User: The target is a peptidyl-prolyl cis-trans isomerase from a grass of the PACMAD clade: MALSGRRRSVPLCLWLALAAATLTLTQAHEDTEAELNKITNKVFLDIQIDGKPVGRILIGLNGKAAPRTTGEKGIGKHGERLHYKGTFFTRVVTGFIIQGGDVVNNNGSGCDSIYGDKFADEDFKLHHKLGVVSMVNEVNILPDGQRKAVKDTNGSQFFITVADTPKTRGLDGQHVVFGRVISGMDVVHKIEALGNFNMAETGQKGRVLIANSGELPMSDELK
The starting design is a 64-residue minibinder: MERRFKLTPAEKESLRREAEFKLRIAKEKGNENLIEALEEILREVDEGDGEAEDFRAIYFLLFQ

The two are predicted to dock like this:
Amino acid sequence: MALSGRRRSVPLCLWLALAAATLTLTQAHEDTEAELNKITNKVFLDIQIDGKPVGRILIGLNGKAAPRTTGEKGIGKHGERLHYKGTFFTRVVTGFIIQGGDVVNNNGSGCDSIYGDKFADEDFKLHHKLGVVSMVNEVNILPDGQRKAVKDTNGSQFFITVADTPKTRGLDGQHVVFGRVISGMDVVHKIEALGNFNMAETGQKGRVLIANSGELPMSDELK
Amino acid sequence: MERRFKLTPAEKESLRREAEFKLRIAKEKGNENLIEALEEILREVDEGDGEAEDFRAIYFLLFQ
Repeated sequence: MALSGRRRSVPLCLWLALAAATLTLTQAHEDTEAELNKITNKVFLDIQIDGKPVGRILIGLNGKAAPRTTGEKGIGKHGERLHYKGTFFTRVVTGFIIQGGDVVNNNGSGCDSIYGDKFADEDFKLHHKLGVVSMVNEVNILPDGQRKAVKDTNGSQFFITVADTPKTRGLDGQHVVFGRVISGMDVVHKIEALGNFNMAETGQKGRVLIANSGELPMSDELK
Repeated sequence: MERRFKLTPAEKESLRREAEFKLRIAKEKGNENLIEALEEILREVDEGDGEAEDFRAIYFLLFQ
């Protein structure tokens, strides 16, 4: 008797849940480019090169365009993981990108295991241009030692674009843009000016240290 | 020993072959951004400035 009544109620509840999900998707579809480019959080990186302070990079996060990546399921997991203090910028490709944020190995090798700290790519809503901040997918180390990117595996590593060229735009659809440099591009270019390097391939000592990092209150920046 | 980071002829041929293969795939899929990126890369490979590892890094990021 009670199961028959519940069976009738379940179909109605299912239709209400489907209607609610449809409304949510419709509202997300109406987001404008201005809303997608909105800065929702500010984070800073204080940079040292060879032990000497060279300035601050201030990054605005695009929480509307990349809510999973910028939120607690992504790089915002455990507020301390937005704090890249003590990590290096581990790779420079001049005229293209600088890369950092390897909180696991601090050398650009990324995670060599498949454990539950990774998150999938979300929709690629923002395009790559000069001064954007975008995710580096994690890699597998194959049995022969080769490194292969694993789609839908984001960890903590990121890159900052240092140019706006065809190669820059070629990153679209492959990496989730989640922020932009709002001040300190001169510091970014000082890092780039060191020339090409890759700690993961060469074993070179880290030269570009994130000496301090953190999040700034939006109210302080908006006064 | 050159300090200006010049590609050897073998490196040029290897990088060009890889870019041409990837360009064919990008054209089949109609990915205009990757087409333009690979055309730029081909021009840069032909100029011969840079290190082979830098081009491989670009390929790695462009092709996930």
How does it sit on the target?

Advisor: The structures and every effect on binding described here come from computation, not experiment. The binder docks with its second and third helices. On the second, Glu40 and Glu44 form salt bridges with the target's Lys167. On the third, Ile58 and Leu61 cover a hydrophobic patch around the target's Phe96, and the terminal Gln64 follows, reaching the target's His175. Any residue numbered above 64 belongs to the target.

User: Were the binder to carry E36M+E40P+Q64M, how would it fare against the starting design?

Advisor: Likely far worse, with no reliable docked structure. Binder Glu36 only grazes the target, but Glu40 pairs with Lys167 and Gln64 hydrogen-bonds to Gln174 and His175. Proline removes the charge and may kink the second helix, while methionine lacks glutamine's amide. Either could account for the drop.

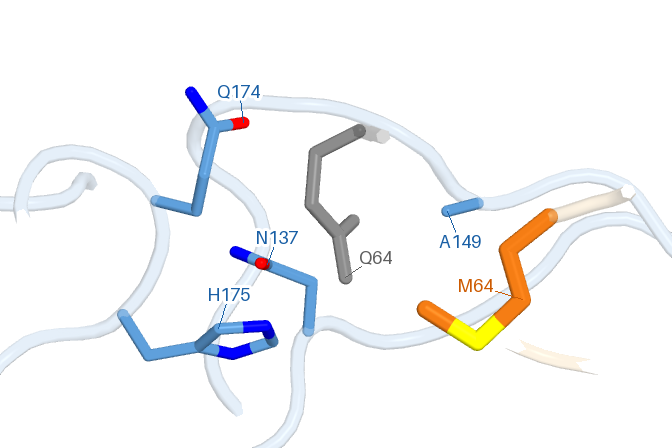
Q64M on the earlier pose near Asn137, Gln174 and His175, with the old side chain gray, the new one orange and target residues blue. These views use one predicted model apiece and draw its polar contacts as dashes; a bond that most other predictions lack is treated as absent in the text.

User: What's the binding outcome of N33D+L61F?

Advisor: A large predicted reduction, and the placement becomes uncertain. Binder Asn33 lies against the target's Arg169, and Leu61 against Phe96, Ile97 and His175. An acid beside arginine and a ring on a hydrophobic patch both look reasonable, so the contacts don't explain this result.

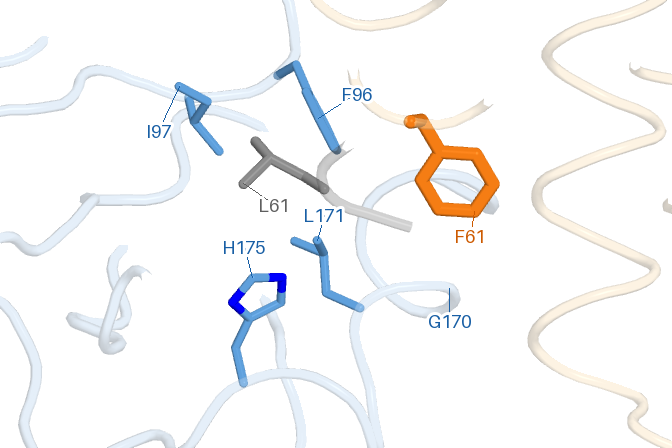
L61F on the earlier pose, with the target's Phe96, Ile97 and His175.

User: What happens to binding in the E44Q+D54N+A57I variant?

Advisor: It likely falls sharply, leaving no dependable model of the complex. Binder Glu44 loses the charge it offers Lys167, Asp54 becomes a neutral partner for Asn196, and Ala57, which just brushes Arg91 and Val93, grows larger. The lost salt bridge is a plausible cause, though it isn't tested alone.

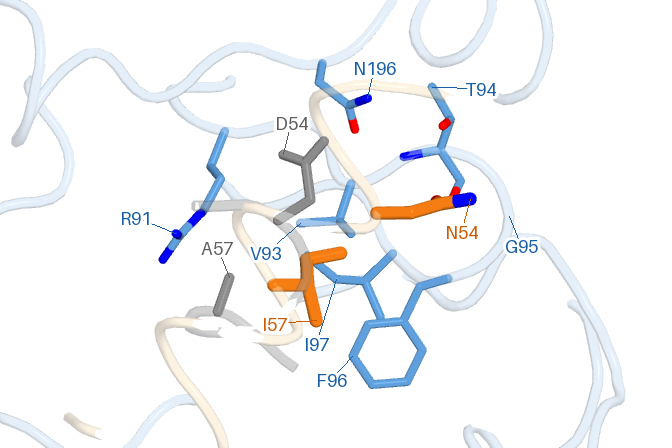
D54N and A57I on the earlier pose, near the target's Arg91, Val93 and Asn196.

User: If the binder carried E36A+F60M, would its binding get stronger?

Advisor: No, it is predicted to weaken greatly. Binder Ala36 settles against Pro166, but Met60 finds no lasting partner where Phe60 touches Val139. Elsewhere, the binder's Phe5 meets Thr202 and Glu40 leans on Lys167, while Leu34 leaves Gly170 and Gln64 loses its backbone hydrogen bond to Gln174. Giving up the ring at 60 may loosen this end of the binder.

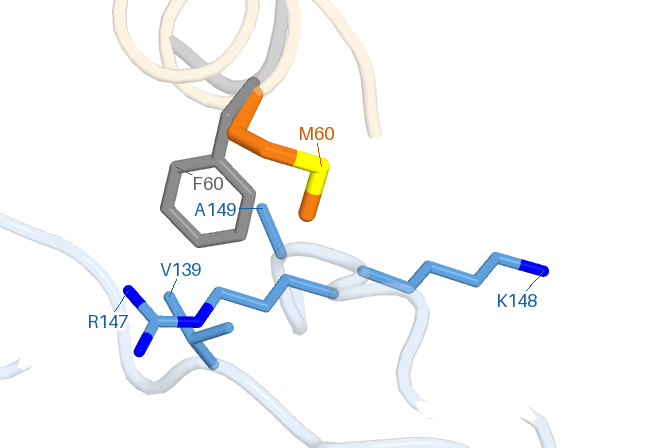
F60M beside the target's Val139, Arg147 and Ala149.

User: Which better describes E53V+D54Y: a stronger binder than the running best, or a weaker one?

Advisor: A much weaker one in the prediction, without a settled binding position. Valine removes a possible repulsion between binder Glu53 and target Glu201, but tyrosine puts a bulky ring where Asp54 hydrogen-bonds to Asn196. Any relief seems to be outweighed.

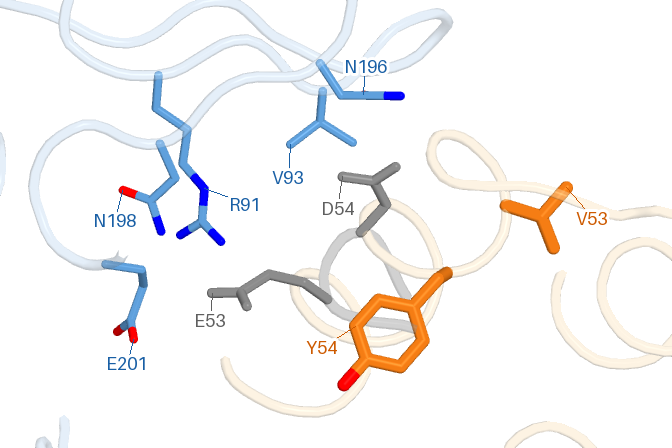
E53V and D54Y on the earlier pose, near the target's Asn196 and Glu201.

User: How would a binder with I41D+A57K+L62Q fare against the running best?

Advisor: Likely far worse, and its docking is unresolved. Binder Ile41 rests against Lys167, Leu62 against Gly170 and Leu171, and Ala57 sits near Arg91 and Val93. All turn polar or charged, which probably spoils the hydrophobic face and may unsettle the binder's own fold.

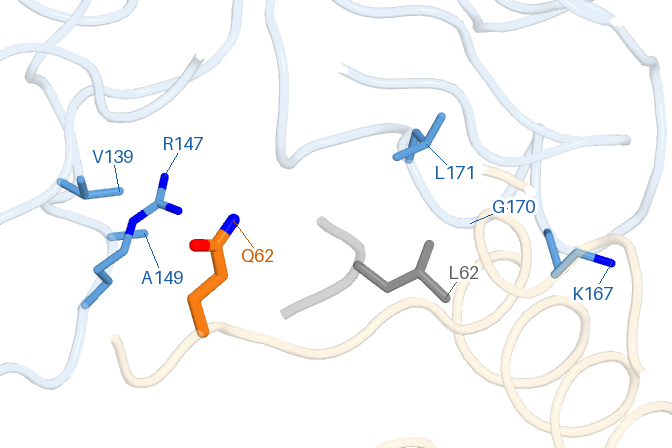
L62Q on the earlier pose, with the target's Lys167, Gly170 and Leu171.

User: What's the outcome of A37V+E40S+F60V?

Advisor: A steep reduction in predicted binding, with no trustworthy arrangement of the two chains. Binder Ala37 skims Pro166, Lys167 and Gly170, where valine may crowd. Serine cannot keep Glu40's salt bridge to Lys167, and valine offers Val139 less surface than Phe60 does. Their shares of the loss can't be separated.

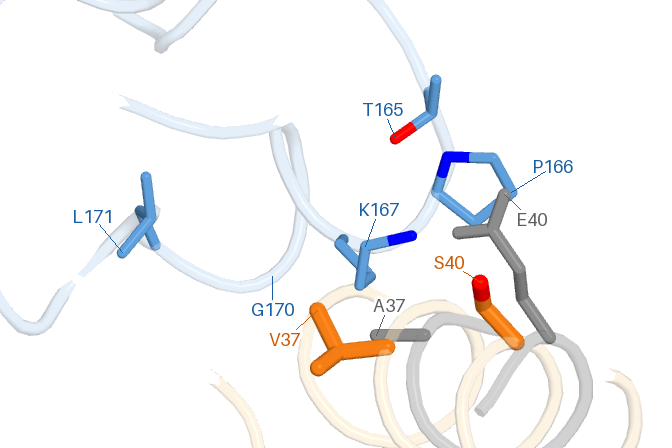
A37V and E40S on the earlier pose, by the target's Pro166, Lys167 and Gly170.

User: What happens to binding with A37I+Q64L?

Advisor: It likely goes down a long way, and the model cannot place the binder with confidence. Position 37 again takes a branched side chain close to the target helix carrying Lys167. Leucine also lacks the amide that binder Gln64 can offer His175. Crowding or lost polar contact could be responsible.

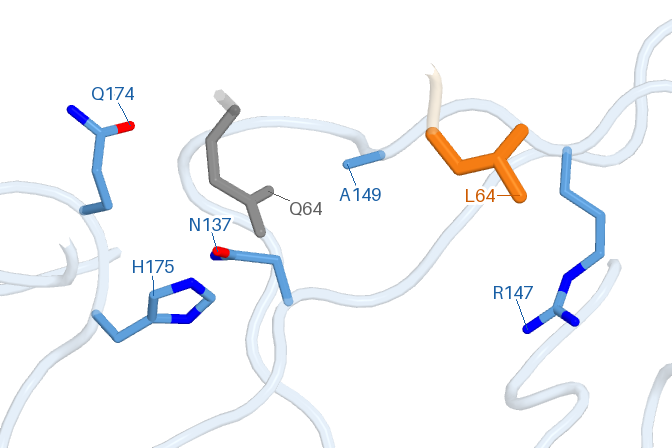
Q64L on the earlier pose, near the target's Asn137, Gln174 and His175.

User: Would E40D+E53D+L61A make binding stronger?

Advisor: No, it is expected to become much weaker, with no clear docking. The aspartates keep their charge but shorten the binder's reach toward Lys167 and Glu201. Alanine removes most of the side chain that Leu61 lays over Phe96, Ile97 and His175, probably leaving a gap.

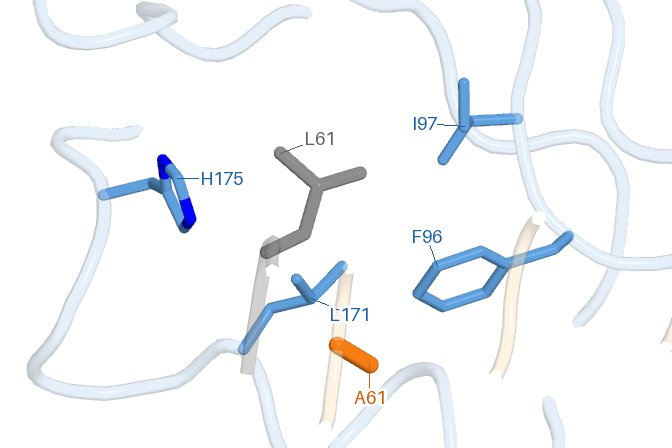
L61A on the earlier pose, with the target's Phe96, Ile97 and His175.

User: Is E40K+E44W a stronger binder than the running best, or a weaker one?

Advisor: A far weaker one by prediction, lacking a credible bound structure. Both binder glutamates that pair with the target's Lys167 are gone, and Lys40 brings a like charge toward it. This suggests that the site favors acidic partners.

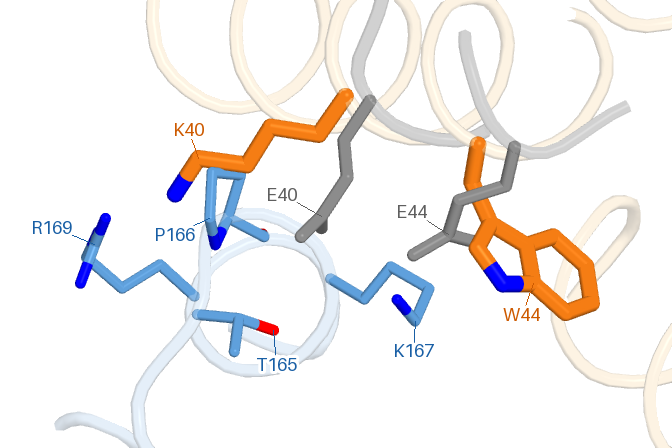
E40K and E44W on the earlier pose, near the target's Pro166, Lys167 and Arg169.

User: Were the binder to carry L34T+D54Y+I58E, how would it fare?

Advisor: Likely far worse, with its position left in doubt. Binder Leu34 touches Gly170, Asp54 bonds to Asn196, and Ile58 nestles against Val93, Phe96 and Lys167. Burying glutamate on that largely hydrophobic patch is probably costly, and D54Y appears in a second poor design. None of these substitutions is carried forward, so the starting design is still the running best.

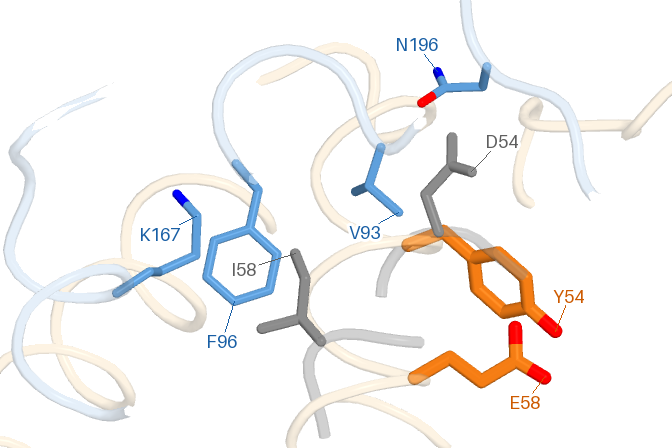
I58E and D54Y on the earlier pose, with the target's Val93, Phe96, Lys167 and Asn196.

User: What's the binding outcome of F60W+L61F+F63T?

Advisor: A predicted improvement, and this becomes the running best. The binder shifts on the target. Where Phe60 touches Val139, Trp60 instead fills a pocket lined by Arg91, Val93, Phe96, Ile97, Phe159 and His175, and hydrogen-bonds to Gln99. An indole suits such a site, offering both a broad hydrophobic surface and an NH donor.

Binder Phe61 keeps contact with Phe96 but trades Ile97 and His175 for Lys167, Gly170 and Leu171. Position 63 stays marginal, now near Val139 and Arg147 instead of Gln174. The binder's Arg56 gains Asn196, and Ala57 gains Phe96 and Lys167. Meanwhile Leu34 leaves Gly170, Glu40 loses its hydrogen bond to the Lys167 backbone, and Glu53 escapes the like charge of Glu201.

Trp60 looks like the main contributor, but that is an inference. L61F fares badly alongside N33D, so its value may depend on its companions.

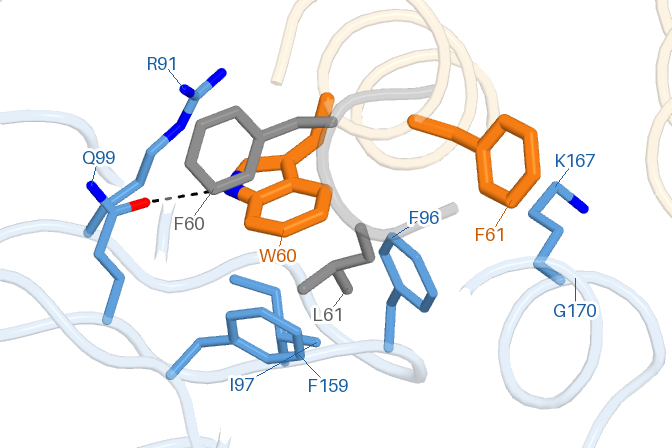
F60W and L61F, with the old binder laid onto the new pose, among the target's Arg91, Phe96, Gln99, Phe159 and Lys167.

User: What happens to binding in the N33A+I58A+T63I variant?

Advisor: It likely drops far below the running best, and no convincing complex emerges. Alanine trims away the side chain that binder Asn33 rests on Arg169. Ile58 and Thr63 hardly reach the target in this pose, so the contacts explain little, although Ile58 may help hold the binder's helices together.

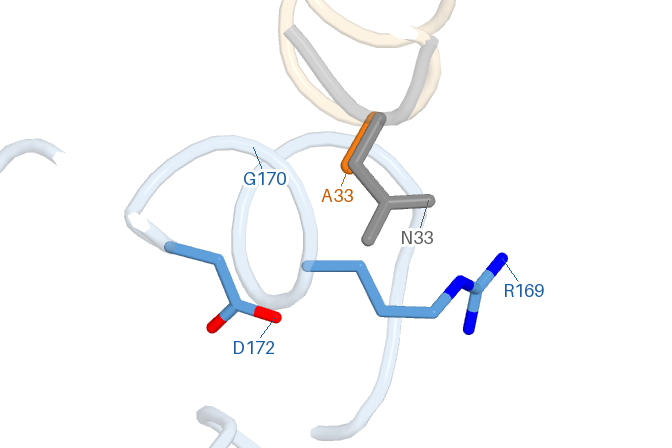
N33A on the earlier pose, near the target's Arg169, Gly170 and Asp172.

User: If the binder carried K29R+A57I, would its binding get stronger?

Advisor: Yes, it is predicted to strengthen, and both substitutions are kept. Binder Ile57 retains alanine's contacts with Phe96 and Lys167 and adds Val93, plausibly filling spare hydrophobic space. A57I also appears in a poor design, but with different companions and before the pose shifts.

Binder Lys29 has no stable partner, and Arg29 comes near the target's Lys151, a like charge with no obvious benefit. The binder's Asn31 gains a hydrogen bond to the Asp172 backbone, while Glu36 loses a salt bridge with Arg169. Ile57 is the likelier cause, though it is not isolated.

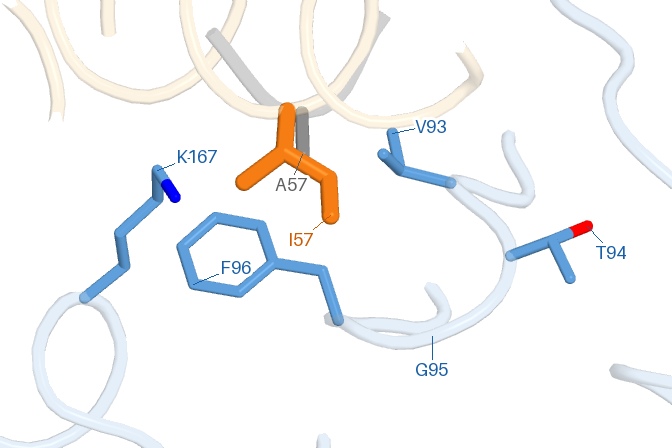
A57I with the target's Val93, Phe96 and Lys167.

User: Which describes M1A+L34F+E40D: stronger than the running best, or weaker?

Advisor: Much weaker, as modelled, with no well-defined placement. Binder Met1 makes no lasting contact, Leu34 now lies against Gln174, and Glu40 touches Pro166 and pairs with Lys167. Phenylalanine may be too bulky at 34. Both designs containing E40D fare poorly, hinting that length matters there as well as charge.

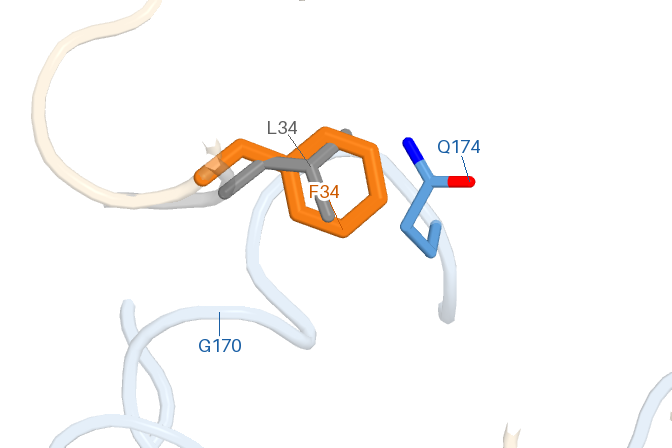
L34F on the earlier pose, near the target's Gly170 and Gln174.

User: How would a binder carrying E36K+E44F fare against the running best?

Advisor: Likely far worse, and the bound structure is unreliable. Binder Glu36 rests on Pro166, and lysine there adds positive charge near the target's Lys167 and Arg169. Phenylalanine cannot replace Glu44's salt bridge to Lys167. Both changes probably erode the charge match.

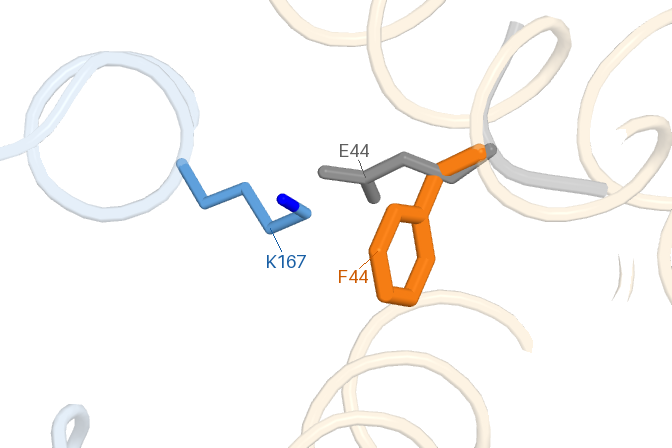
E44F on the earlier pose, beside the target's Lys167.

User: What's the binding outcome of E2M+L34I+E53Q?

Advisor: A large predicted reduction, without a secure docking position. Binder Glu2 only brushes Gly195 and Asn196, and Glu53 only brushes Thr94 and Asn196. Isoleucine changes the shape that Leu34 presents to Gln174, but these modest contacts don't explain so large a loss.

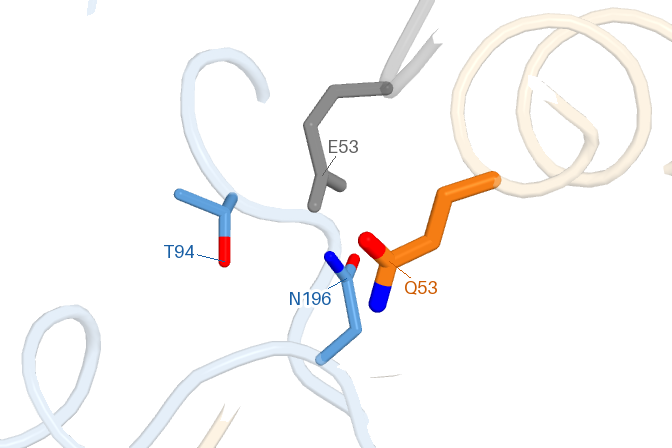
E53Q on the earlier pose, near the target's Thr94 and Asn196.

User: What happens to binding in the E2S+E13K+K27R variant?

Advisor: It likely goes up, making this the running best. Binder Ser2 gives up glutamate's faint contact with Gly195 and Asn196, and positions 13 and 27 on the first helix have no persistent target contact before or after. The binder's Gln64 also loses a backbone hydrogen bond to Asn137. The contacts don't explain the gain, which may arise indirectly through the binder's fold or overall charge.

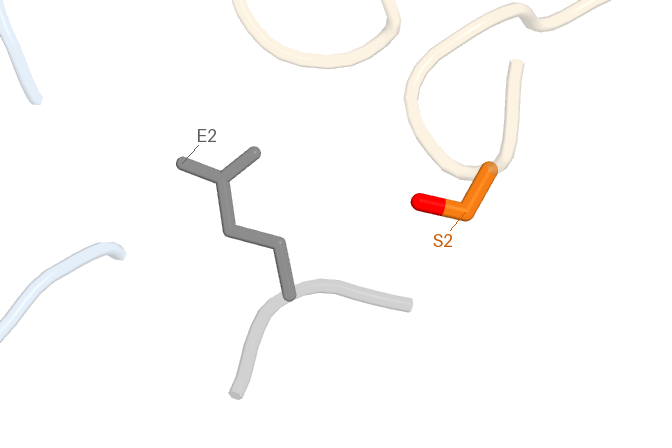
E2S, with the old binder laid onto the new pose and no target residue close enough to draw.

User: Which design is best overall?

Advisor: The one carrying E2S+E13K+K27R+K29R+A57I+F60W+L61F+F63T. It is predicted to bind far better than the starting design, with a confidently modelled interface. Its sequence is: MSRRFKLTPAEKKSLRREAEFKLRIARERGNENLIEALEEILREVDEGDGEAEDFRIIYWFLTQ

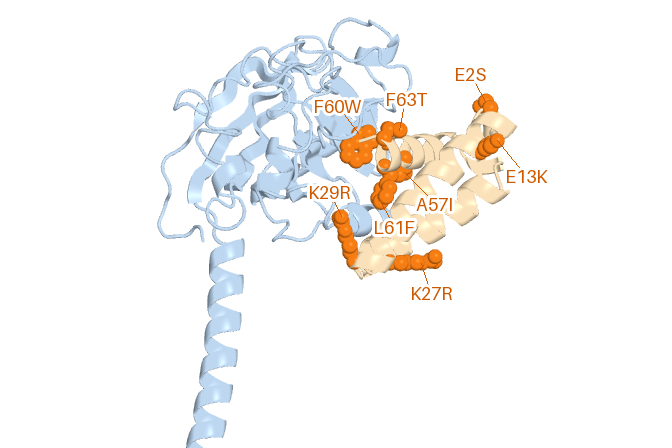
The final complex, with the target pale blue, the binder pale orange and the side chains that differ from the start as orange spheres.

User: What does this target want from a binder?

Advisor: The predictions favor a hydrophobic cluster on the binder's third helix. Tryptophan at 60 fills the pocket around the target's Phe96, Ile97 and Phe159 and hydrogen-bonds to Gln99. Beside it, isoleucine at 57 covers Val93 and Phe96, and phenylalanine at 61 lies against Lys167, Gly170 and Leu171.

On the second helix, they favor glutamates at 40 and 44 to pair with the target's Lys167, with Ile41 alongside. Around the rim, the binder's Asn31 and Asn33 hydrogen-bond to Asp172, Leu34 meets Gln174, Glu36 meets Pro166, and Glu53 and Arg56 touch Thr94 and Asn196.

They disfavor shortening, neutralizing or reversing the acids facing Lys167, putting charges on the hydrophobic face, enlarging Ala37, and shrinking positions 60 or 61. Every design changes several residues at once, so these preferences are inferred from combinations, and the same substitution can fare differently in another setting.